# Side-chain replacements in an antibody Fv directed at a bacterial HPr domain

The site on this target, a bacterial HPr domain-containing protein, poses a mixed chemical problem. Its strands present aliphatic side chains, charged groups and polar backbone close together, so a binder must cover nonpolar surface while supplying partners for the polar atoms it shields from water. All structures and binding effects described here are computed and would need to be confirmed by experiment.

Target sequence: MVIIRSFEITNRLGIHARVAAKLVETANRFKAEVSLEKDGVEVNGRSILSILALYCPQGSRLTICTEGVDAQEAMAALASLIAEKFGET

Starting Fv: VH: QVQLVQSGAEVKKPGASVKVSCKASGYTFTKFNIHWVRQAPGQGLEWIGYINPKRDKTYYNQKFKNRVTMTRDTSTSTAYMELSRLRSEDTAVYYCARPYYEYDYSVNALDIWGQGTTLTVSS VL: DIQMTQSPSSLSASVGDRVTITCKASQSIIYDDTNILNWYQQKPGKAPKLLIYAADTLQSGVPSRFSGSGSGTDFTLTISPVQAEDFATYYCQQMYGEPLTFGAGTKLELK

Computed backbone of the complex, before any changes:
């Protein structure tokens, strides 16, 4: 199954090193392929450096694609993390 | 015009292999997966699996255990399905199909289909 | 595996009739409030053609005489009024879980 969803990044600091690490840690709990996309650039959702290279300050639109047997669970976990602002303000 | 064009009909003996091609045109080949579906004479539709052409990742129906191999050539925008150790039960029309994805609905549907490739397996 | 039970296996109708085809999934196929259920039309010697996705959404270019309804496990395709070009076989299909599975088909024949 393939799931594609877009999110607004709402935490004040955006996607910095700690947030990228949380995204990778969350993605690593699942077998599904995880990719992140912004402005036509797609990166591996399991690479902290690649995620940081997207440059996602507050207000950015981030698209996540999950693919595989647990794609639904992977997307739910990633969506939850974003909705909680990665535990930040 | 978006289309998928498949290779021609095949006649094979039991135990042989077949490799069916599916050439995509009118869209960016690596942006969409390619599914394979077969239909035995007078029967319904059976899903075989799909390939992600960007990542070269494959997902197979377990029924086809170690008999199916899906590949692609991004330089020719062509997907391939190989079925080995053929049996008479593999006699079918084999289709490739492109999925449609819709954001925020998490929708998956097969919107573009190839014309089909008839495989006959007989002794 | 998710079984898709389609009924009837065949039916006869005249041009102008209203026909209803049903499809039952062996488990719920809802993800994030969306039913991952598709309907296809297939004419002899031709590939399937997508009619409806997400249970109730018409594919671009499909006439409004086709409609889909249902939720969870029970789904319906309705054709009203039936036209001469609608005599074909119809398949439901779930894309919620692997393997992807199709109903056995419903053949709509001219009465």
């Amino acid at each position: 199954m393939v799931i594609i969803r877009s999110f607004e990044i709402t935490n004040r600091l955006g996607i910095h090193a700690r947030v990228a690490a949380k995204l990778v840690e969350t993605a690593n709990r699942f077998k599904a392929e995880v990719s992140l996309e912004k402005d036509g650039v797609e990166v591996n959702g399991r690479s902290i450096l690649s995620i940081l290279a997207l440059y996602c300050p507050q207000g950015s639109r981030l698209t996540i694609c999950t693919e595989g047997v647990d794609a639904q669970e992977a997307m739910a976990a990633l969506a939850s993390l974003i909705a909680e602002k990665f535990g930040e303000t | 015009q978006v289309q998928l064009v498949q290779s021609g009909a095949e006649v094979k003996k039991p135990g042989a292999s077949v490799k069916v091609s599916c050439k995509a045109s009118g869209y960016t080949f690596t942006k969409f997966n390619i599914h394979w579906v077969r239909q035995a004479p007078g029967q319904g539709l059976e899903w075989i699996g799909y390939i992600n052409p960007k990542r070269d990742k494959t997902y197979y129906n377990q029924k086809f255990k170690n008999r199916v191999t899906m590949t692609r050539d991004t330089s020719t925008s062509t997907a391939y399905m190989e079925l080995s150790r053929l049996r008479s039960e593999d006699t079918a029309v084999y289709y490739c199909a492109r999925p449609y994805y819709e954001y925020d609905y998490s929708v998956n549907a097969l919107d573009i289909w190839g014309q089909g490739t008839t495989l006959t397996v007989s002794s | 595996d998710i079984q898709m039970t389609q009924s009837p296996s065949s039916l006869s109708a005249s041009v102008g009739d209203r026909v209803t085809i049903t499809c039952k999934a062996s488990q719920s196929i809802i993800y994030d409030d969306t039913n991952i259920l598709n309907w296809y039309q297939q004419k002899p010697g031709k590939a399937p053609k997508l009619l409806i996705y997400a249970a109730d959404t018409l594919q671009s270019g499909v006439p409004s005489r086709f409609s889909g309804s249902g939720s969870g496990t029970d789904f319906t395709l309705t054709i009203s009024p039936v036209q001469a070009e609608d005599f074909a076989t119809y398949y439901c299909q779930q894309m919620y879980g692997e393997p992807l599975t199709f109903g056995a088909g419903t053949k709509l024949e001219l009465k």

Binder residues are marked heavy or light and numbered sequentially along each chain, not by an antibody convention. Each variant is built on, and compared with, the best design so far, called the incumbent.

## Heavy N52→H + light Y31→F

Heavy N52 hydrogen-bonds to target E67, while light Y31 lies against target M1, I3 and Q72. As a result of the two replacements, much predicted affinity is lost. The variant has no reliably modelled pose, so its contacts are unknown, and this comparison cannot separate the two changes. The starting design remains the incumbent.

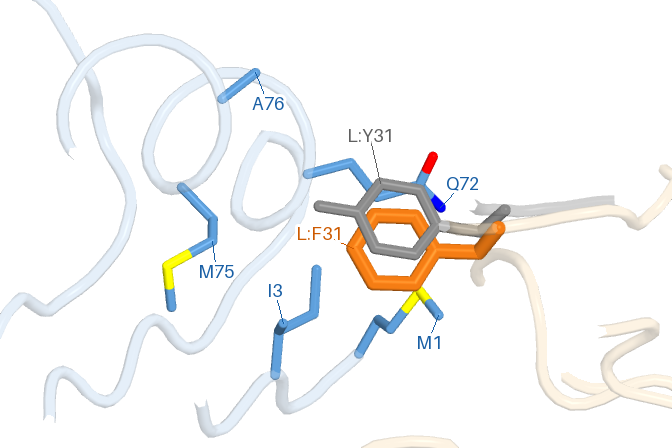
Light Y31→F overlaid on the incumbent's pose, with the old side chain gray, the new one orange and target M1, I3, Q72, M75 and A76 blue. Only one of the repeated predictions is pictured each time, with dashes for its possible hydrogen bonds; the discussion ignores those that don't recur across predictions.

## Heavy Y101→L + light Y31→H

Heavy Y101 covers target V2 and I4, and light Y31 covers target M1, I3 and Q72. Replacing both probably impairs binding severely, according to the prediction. No dependable pose emerges. Losing broad tyrosine rings from the target's nonpolar first strand is a plausible cause, although either replacement could dominate.

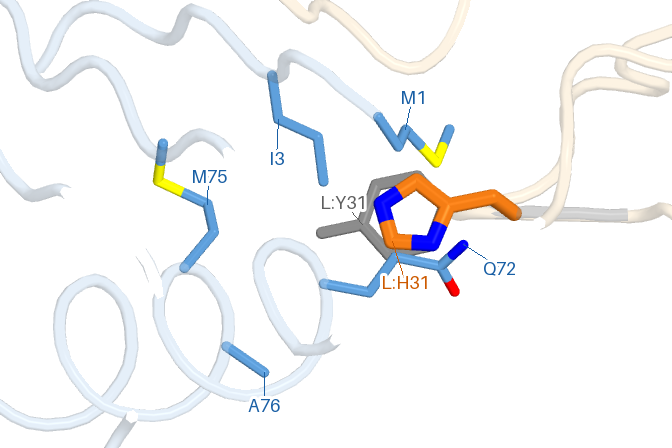
Light Y31→H overlaid on the incumbent's pose, beside target M1, I3 and Q72.

## Heavy Y103→E + light E98→D

Heavy Y103 rests on target I4, and light E98 hydrogen-bonds to the backbone of target M1. If these replacements are introduced, predicted binding is essentially unchanged, and the incumbent stays.

Heavy E103 only grazes target S6, as light D98 does target M1. Heavy R55 gives up its bonds to target S35, E42 and E67 for a salt bridge to target E33. Either the lost contacts contribute little or the new pairing offsets them.

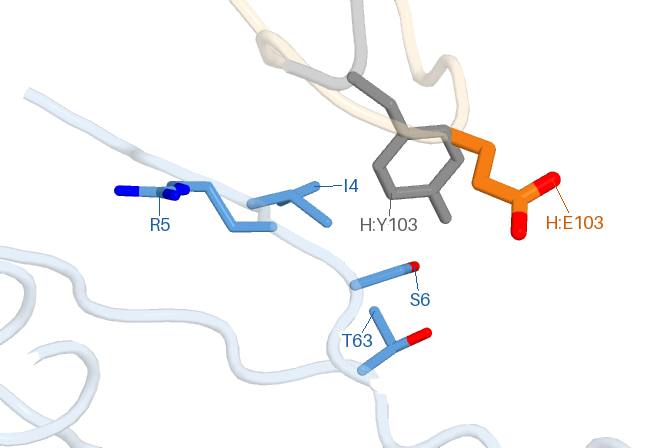
Heavy Y103→E with target I4, R5, S6 and T63.

## Heavy Y59→K + heavy Y103→F

Heavy Y59 lies against target E67, and heavy Y103 against target I4. The pair of replacements is a predicted loss for binding. The pose is uncertain, so contacts cannot explain the result or show whether the lysine reaches the nearby glutamate.

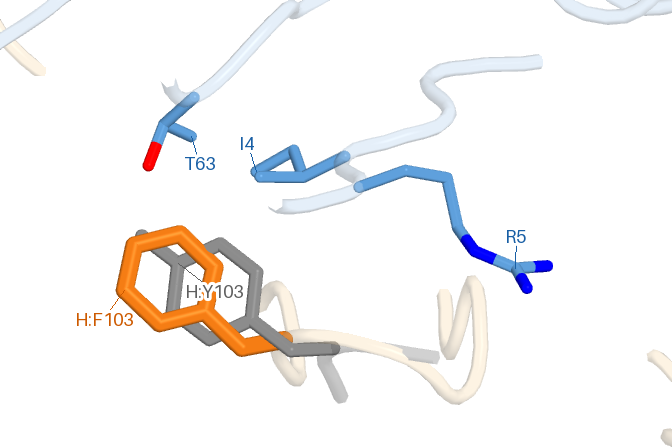
Heavy Y103→F with target I4, R5 and T63.

## Light I30→L + light T34→I

Light I30 and T34 sit in CDR-L1 without lasting contact with the target. The variant is predicted to bind about as well as the incumbent and is not retained. Neither new side chain engages the target. Heavy Y103 comes away from target I4, and light Y31 and I36 from target M1, which suggests some tolerance in this packing.

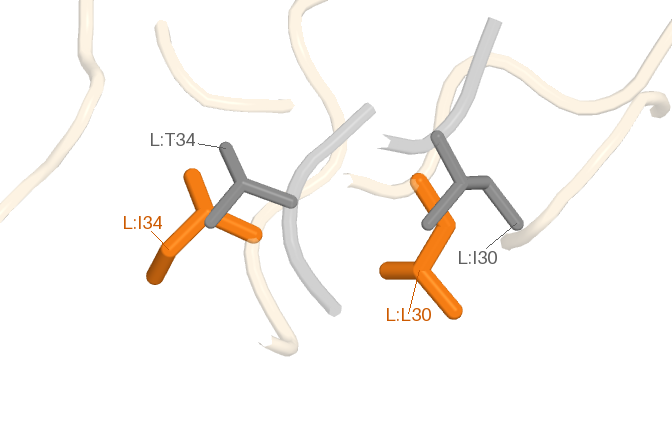
Light I30→L + light T34→I, with no target residue near enough to draw.

## Heavy N52→H

Here heavy N52, the CDR-H2 amide bonded to target E67, is replaced alone. The prediction classifies this mutant as strongly affinity-reducing, and it cannot be placed reliably on the target. The bulkier imidazole probably fails to reproduce the amide's hydrogen-bond geometry. This replacement could account for the first variant's loss by itself, leaving the effect of light Y31→F unresolved.

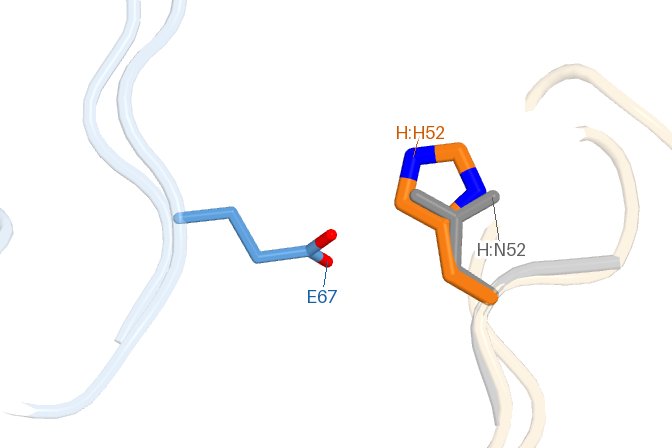
Heavy N52→H overlaid on the incumbent's pose, beside target E67.

## Heavy Y103→R + heavy Y105→R

In CDR-H3, heavy Y103 contacts target I4, whereas heavy Y105 has no persistent partner. As a result of the two replacements, predicted affinity is gained, and the variant becomes the incumbent.

Heavy R103 forms a salt bridge with target E37, hydrogen-bonds to target S6 and T63, and lies along that threonine. Heavy R105 makes no stable contact. The gain comes despite the loss of bonds from heavy R55 to target S35 and E67, and from light E98 to target M1. The contacts point to the long cationic side chain at heavy 103, although this pair does not isolate it.

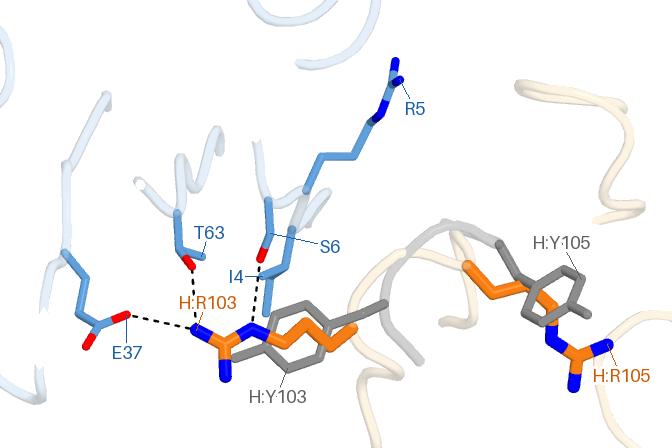
Heavy Y103→R + heavy Y105→R with target I4, R5, S6, E37 and T63.

## Heavy P99→H

Heavy P99, at the base of CDR-H3, has no sustained contact with the target. Histidine here probably improves binding, by a large computed margin, and is carried forward with both arginines.

Heavy H99 packs against target V2. Further along the loop, heavy R103 meets target I4, heavy D104 hydrogen-bonds to target S6, and the backbone of heavy R105 bonds to target R5. Heavy Y59 packing on target E67 and the light Y96 hydrogen bond to target Q72 are lost. Besides adding a contact, removing proline's backbone constraint may let the loop settle along the first strand.

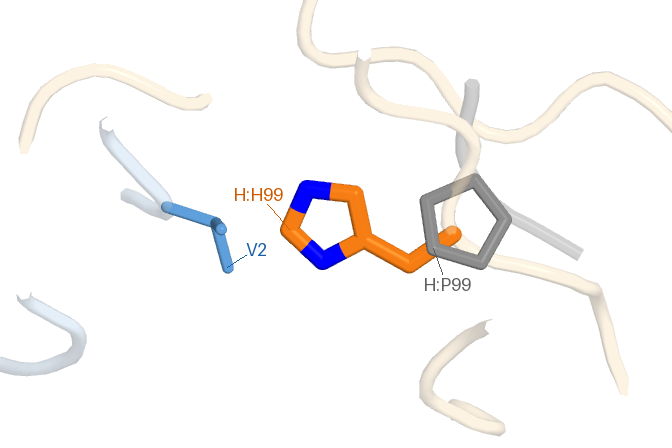
Heavy P99→H with target V2.

## Heavy R103→Y + heavy R105→L

Heavy R103 now engages target I4, E37 and T63, and heavy R105 bonds through its backbone to target R5. If these replacements are introduced, the predicted verdict is impairment.

Heavy Y103 hydrogen-bonds to target S6 and packs against S6 and T63, but the salt bridge is gone, as is light Y96 packing on target Q72. Heavy L105 preserves the backbone bond, which needs no particular side chain. The loss therefore seems more likely to arise at heavy 103.

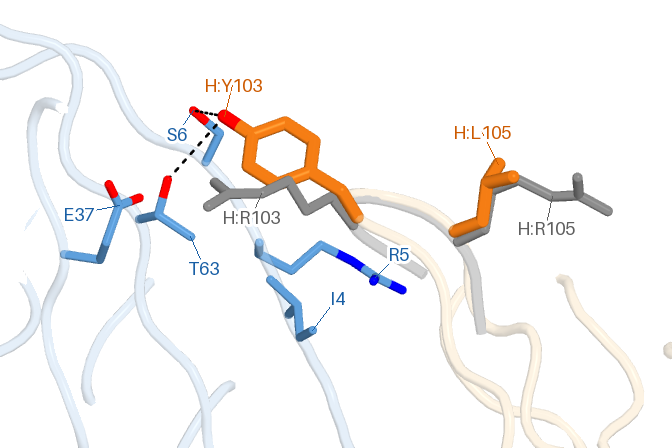
Heavy R103→Y + heavy R105→L with target I4, R5, S6, E37 and T63.

## Heavy R103→Y

This variant changes only heavy R103, the partner of target I4, E37 and T63. The replacement is a large loss for modelled binding.

The tyrosine lies against target R5 instead. Heavy H99 and Y101 leave target V2, and heavy D104 loses its backbone pairing with target I4. New contacts from heavy Y50 and Y59 do not compensate. A long, flexible cation at heavy 103 apparently helps seat the whole loop. The preceding variant's smaller loss suggests that the cost of tyrosine also depends on heavy 105.

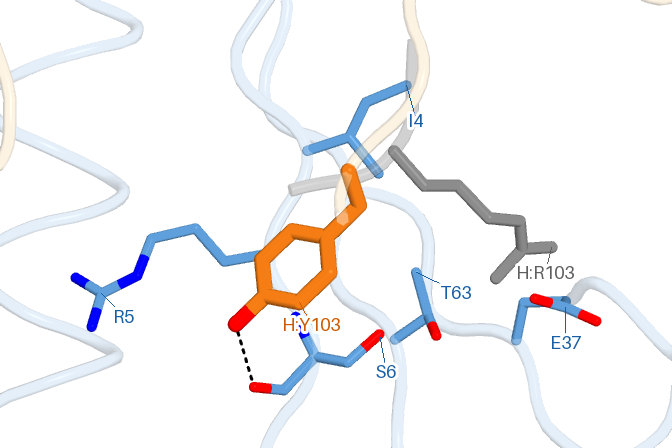
Heavy R103→Y with target I4, R5, S6, E37 and T63.

## Heavy H99→A + light I36→N

Heavy H99 contacts target V2, and light I36 contacts target M1. The variant is expected to bind the target far worse.

Neither new residue holds a contact, and heavy D104 and R105 lose hydrogen bonds along target I4, R5 and S6, although heavy Y50 and Y59 again gain contacts. Since alanine also lacks proline's constraint, the histidine ring itself may matter, but the light-chain replacement confounds that inference.

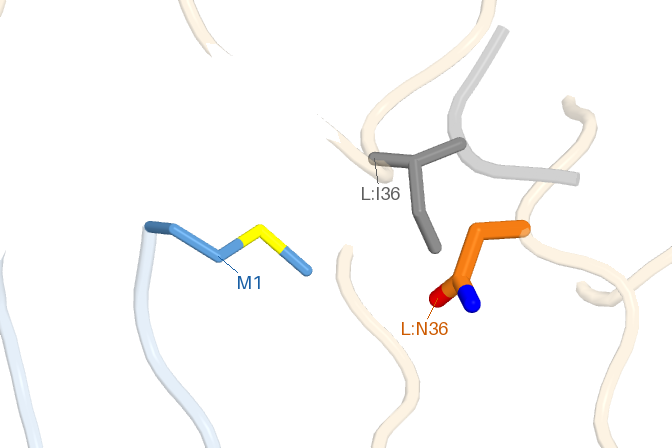
Light I36→N with target M1.

## Heavy N52→I + light Y31→R

Heavy N52 touches and hydrogen-bonds to target E67, while light Y31 rests on target M1, I3 and Q72. The mutant's computed classification is strongly affinity-reducing, with no trustworthy pose. An isoleucine side chain cannot donate a hydrogen bond, which fits a need for the amide at heavy 52. Arginine near nonpolar target residues may add a separate cost.

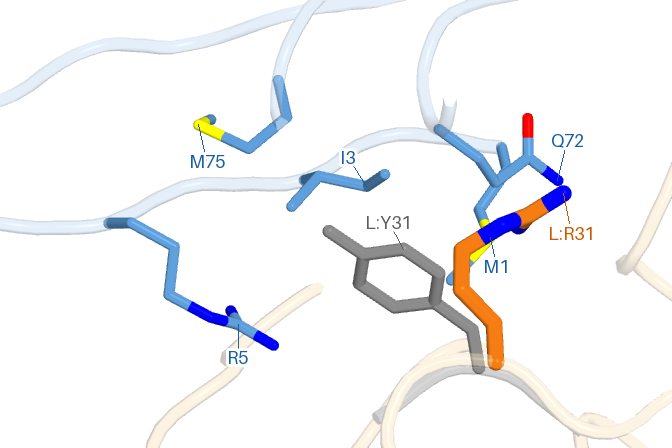
Light Y31→R overlaid on the incumbent's pose, beside target M1, I3, R5 and Q72.

## Heavy Y50→L + heavy N108→S

Heavy Y50 flanks target E67, and heavy N108 hydrogen-bonds to the backbone of target V2. As a result of these replacements, predicted affinity falls sharply. The binding geometry is unresolved. Both side chains become smaller and may fall short of their partners, but their individual effects are unknown.

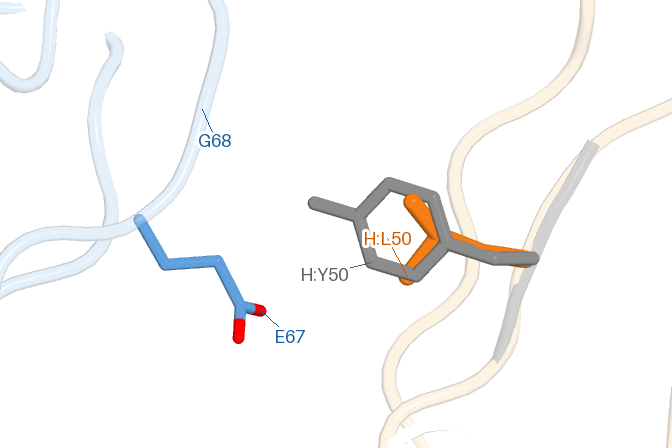
Heavy Y50→L overlaid on the incumbent's pose, beside target E67 and G68.

## Heavy N33→F + heavy Y59→G

Heavy N33 in CDR-H1 hydrogen-bonds to target E67, while heavy Y59 now only brushes target E33 and E67. The pair probably impairs binding, and the predicted loss is large. No reliable complex is obtained. Phenylalanine may crowd the carboxylate while depriving it of a donor, and glycine may loosen CDR-H2.

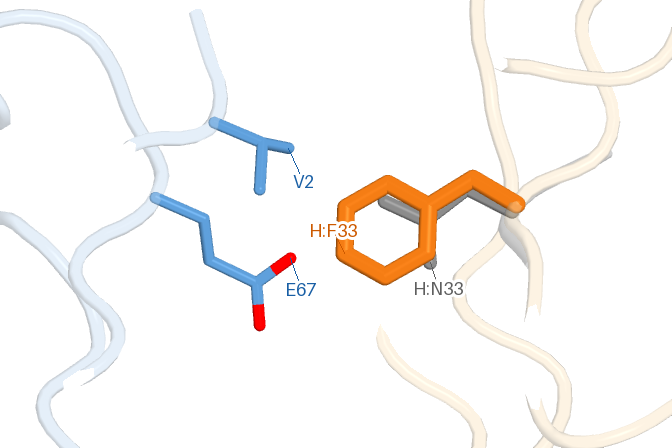
Heavy N33→F with target V2 and E67.

## Light M95→F

Light M95 in CDR-L3 makes only marginal contact with target M1. If phenylalanine is introduced, binding is predicted to weaken.

The ring does pack against target M1, and heavy Y50 and N108 gain contacts. However, heavy D104, R105 and S106 lose hydrogen bonds to target R5 and S6. Added bulk at the start of the strand may shift CDR-H3 away from its partners further along.

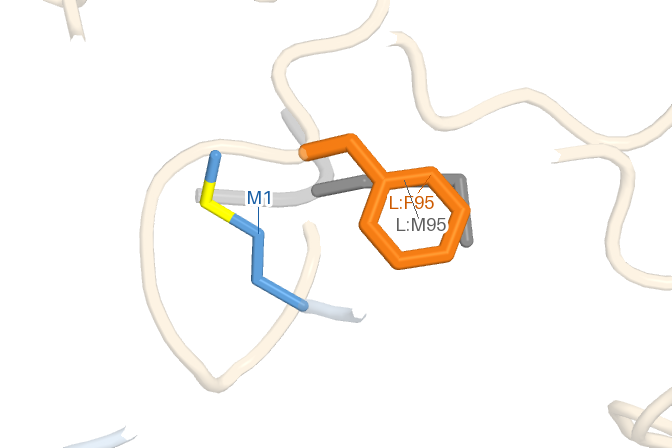
Light M95→F with target M1.

## Heavy R103→K + heavy S106→F

Heavy R103 contacts target I4 and T63 and pairs with target E37, while heavy S106 hydrogen-bonds to target R5. The two replacements are a predicted gain for binding, and the variant becomes the incumbent.

Heavy K103 keeps the packing on target I4 and T63 without the salt bridge or hydrogen bond. Heavy F106 lies across target I3 and R5, and that arginine trades its bond with the heavy R105 backbone for one with light Y31. Added nonpolar burial plausibly outweighs the lost polar contacts, although neither replacement is tested alone.

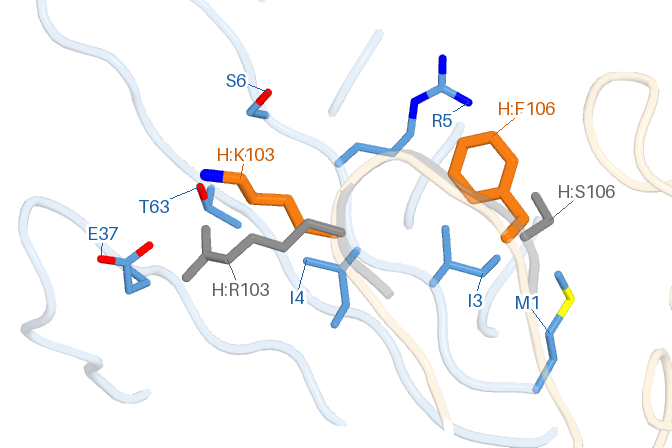
Heavy R103→K + heavy S106→F with target I3, I4, R5, E37 and T63.

## Heavy P99→H + heavy Y103→K + heavy Y105→R + heavy S106→F

The last incumbent is the best design overall. It differs from the start only by these CDR-H3 replacements, has a confidently modelled interface and is predicted to bind far better.

Final Fv: VH: QVQLVQSGAEVKKPGASVKVSCKASGYTFTKFNIHWVRQAPGQGLEWIGYINPKRDKTYYNQKFKNRVTMTRDTSTSTAYMELSRLRSEDTAVYYCARHYYEKDRFVNALDIWGQGTTLTVSS VL: DIQMTQSPSSLSASVGDRVTITCKASQSIIYDDTNILNWYQQKPGKAPKLLIYAADTLQSGVPSRFSGSGSGTDFTLTISPVQAEDFATYYCQQMYGEPLTFGAGTKLELK

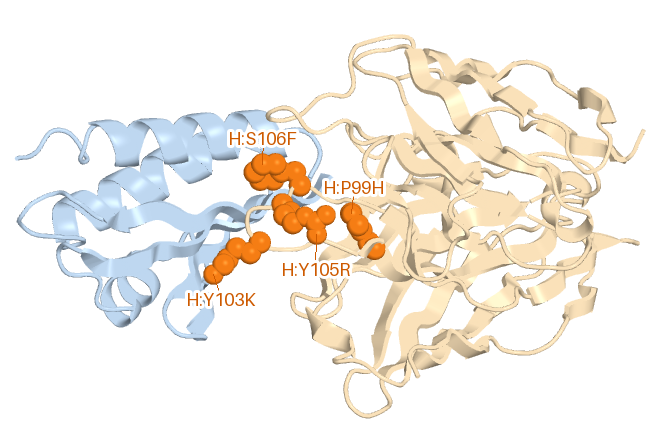
The whole final complex, with the target pale blue, the binder pale orange and side chains that differ from the start as orange spheres.

The predictions favor a CDR-H3 that follows the target's first strand, covering its side chains and bonding to its backbone. Histidine at heavy 99, against target V2, has the clearest individual support. Heavy Y101 and F106 add aromatic cover, while heavy D104 and N108 bond to the strand's backbone. Heavy 103 favors arginine or lysine over tyrosine. Reaching target I4 and T63 may matter more there than pairing with target E37, since the best design lacks that salt bridge.

Around target E67, the predictions favor keeping small amide donors at heavy 52 and probably heavy 33, with tyrosine at heavy 50. They also support keeping light Y31 over target M1, I3 and Q72, although it is never varied alone. They disfavor bulky or nonpolar substitutes for those amides, tyrosine at heavy 103, and extra packing near target M1 that comes at the expense of CDR-H3 hydrogen bonds along the strand.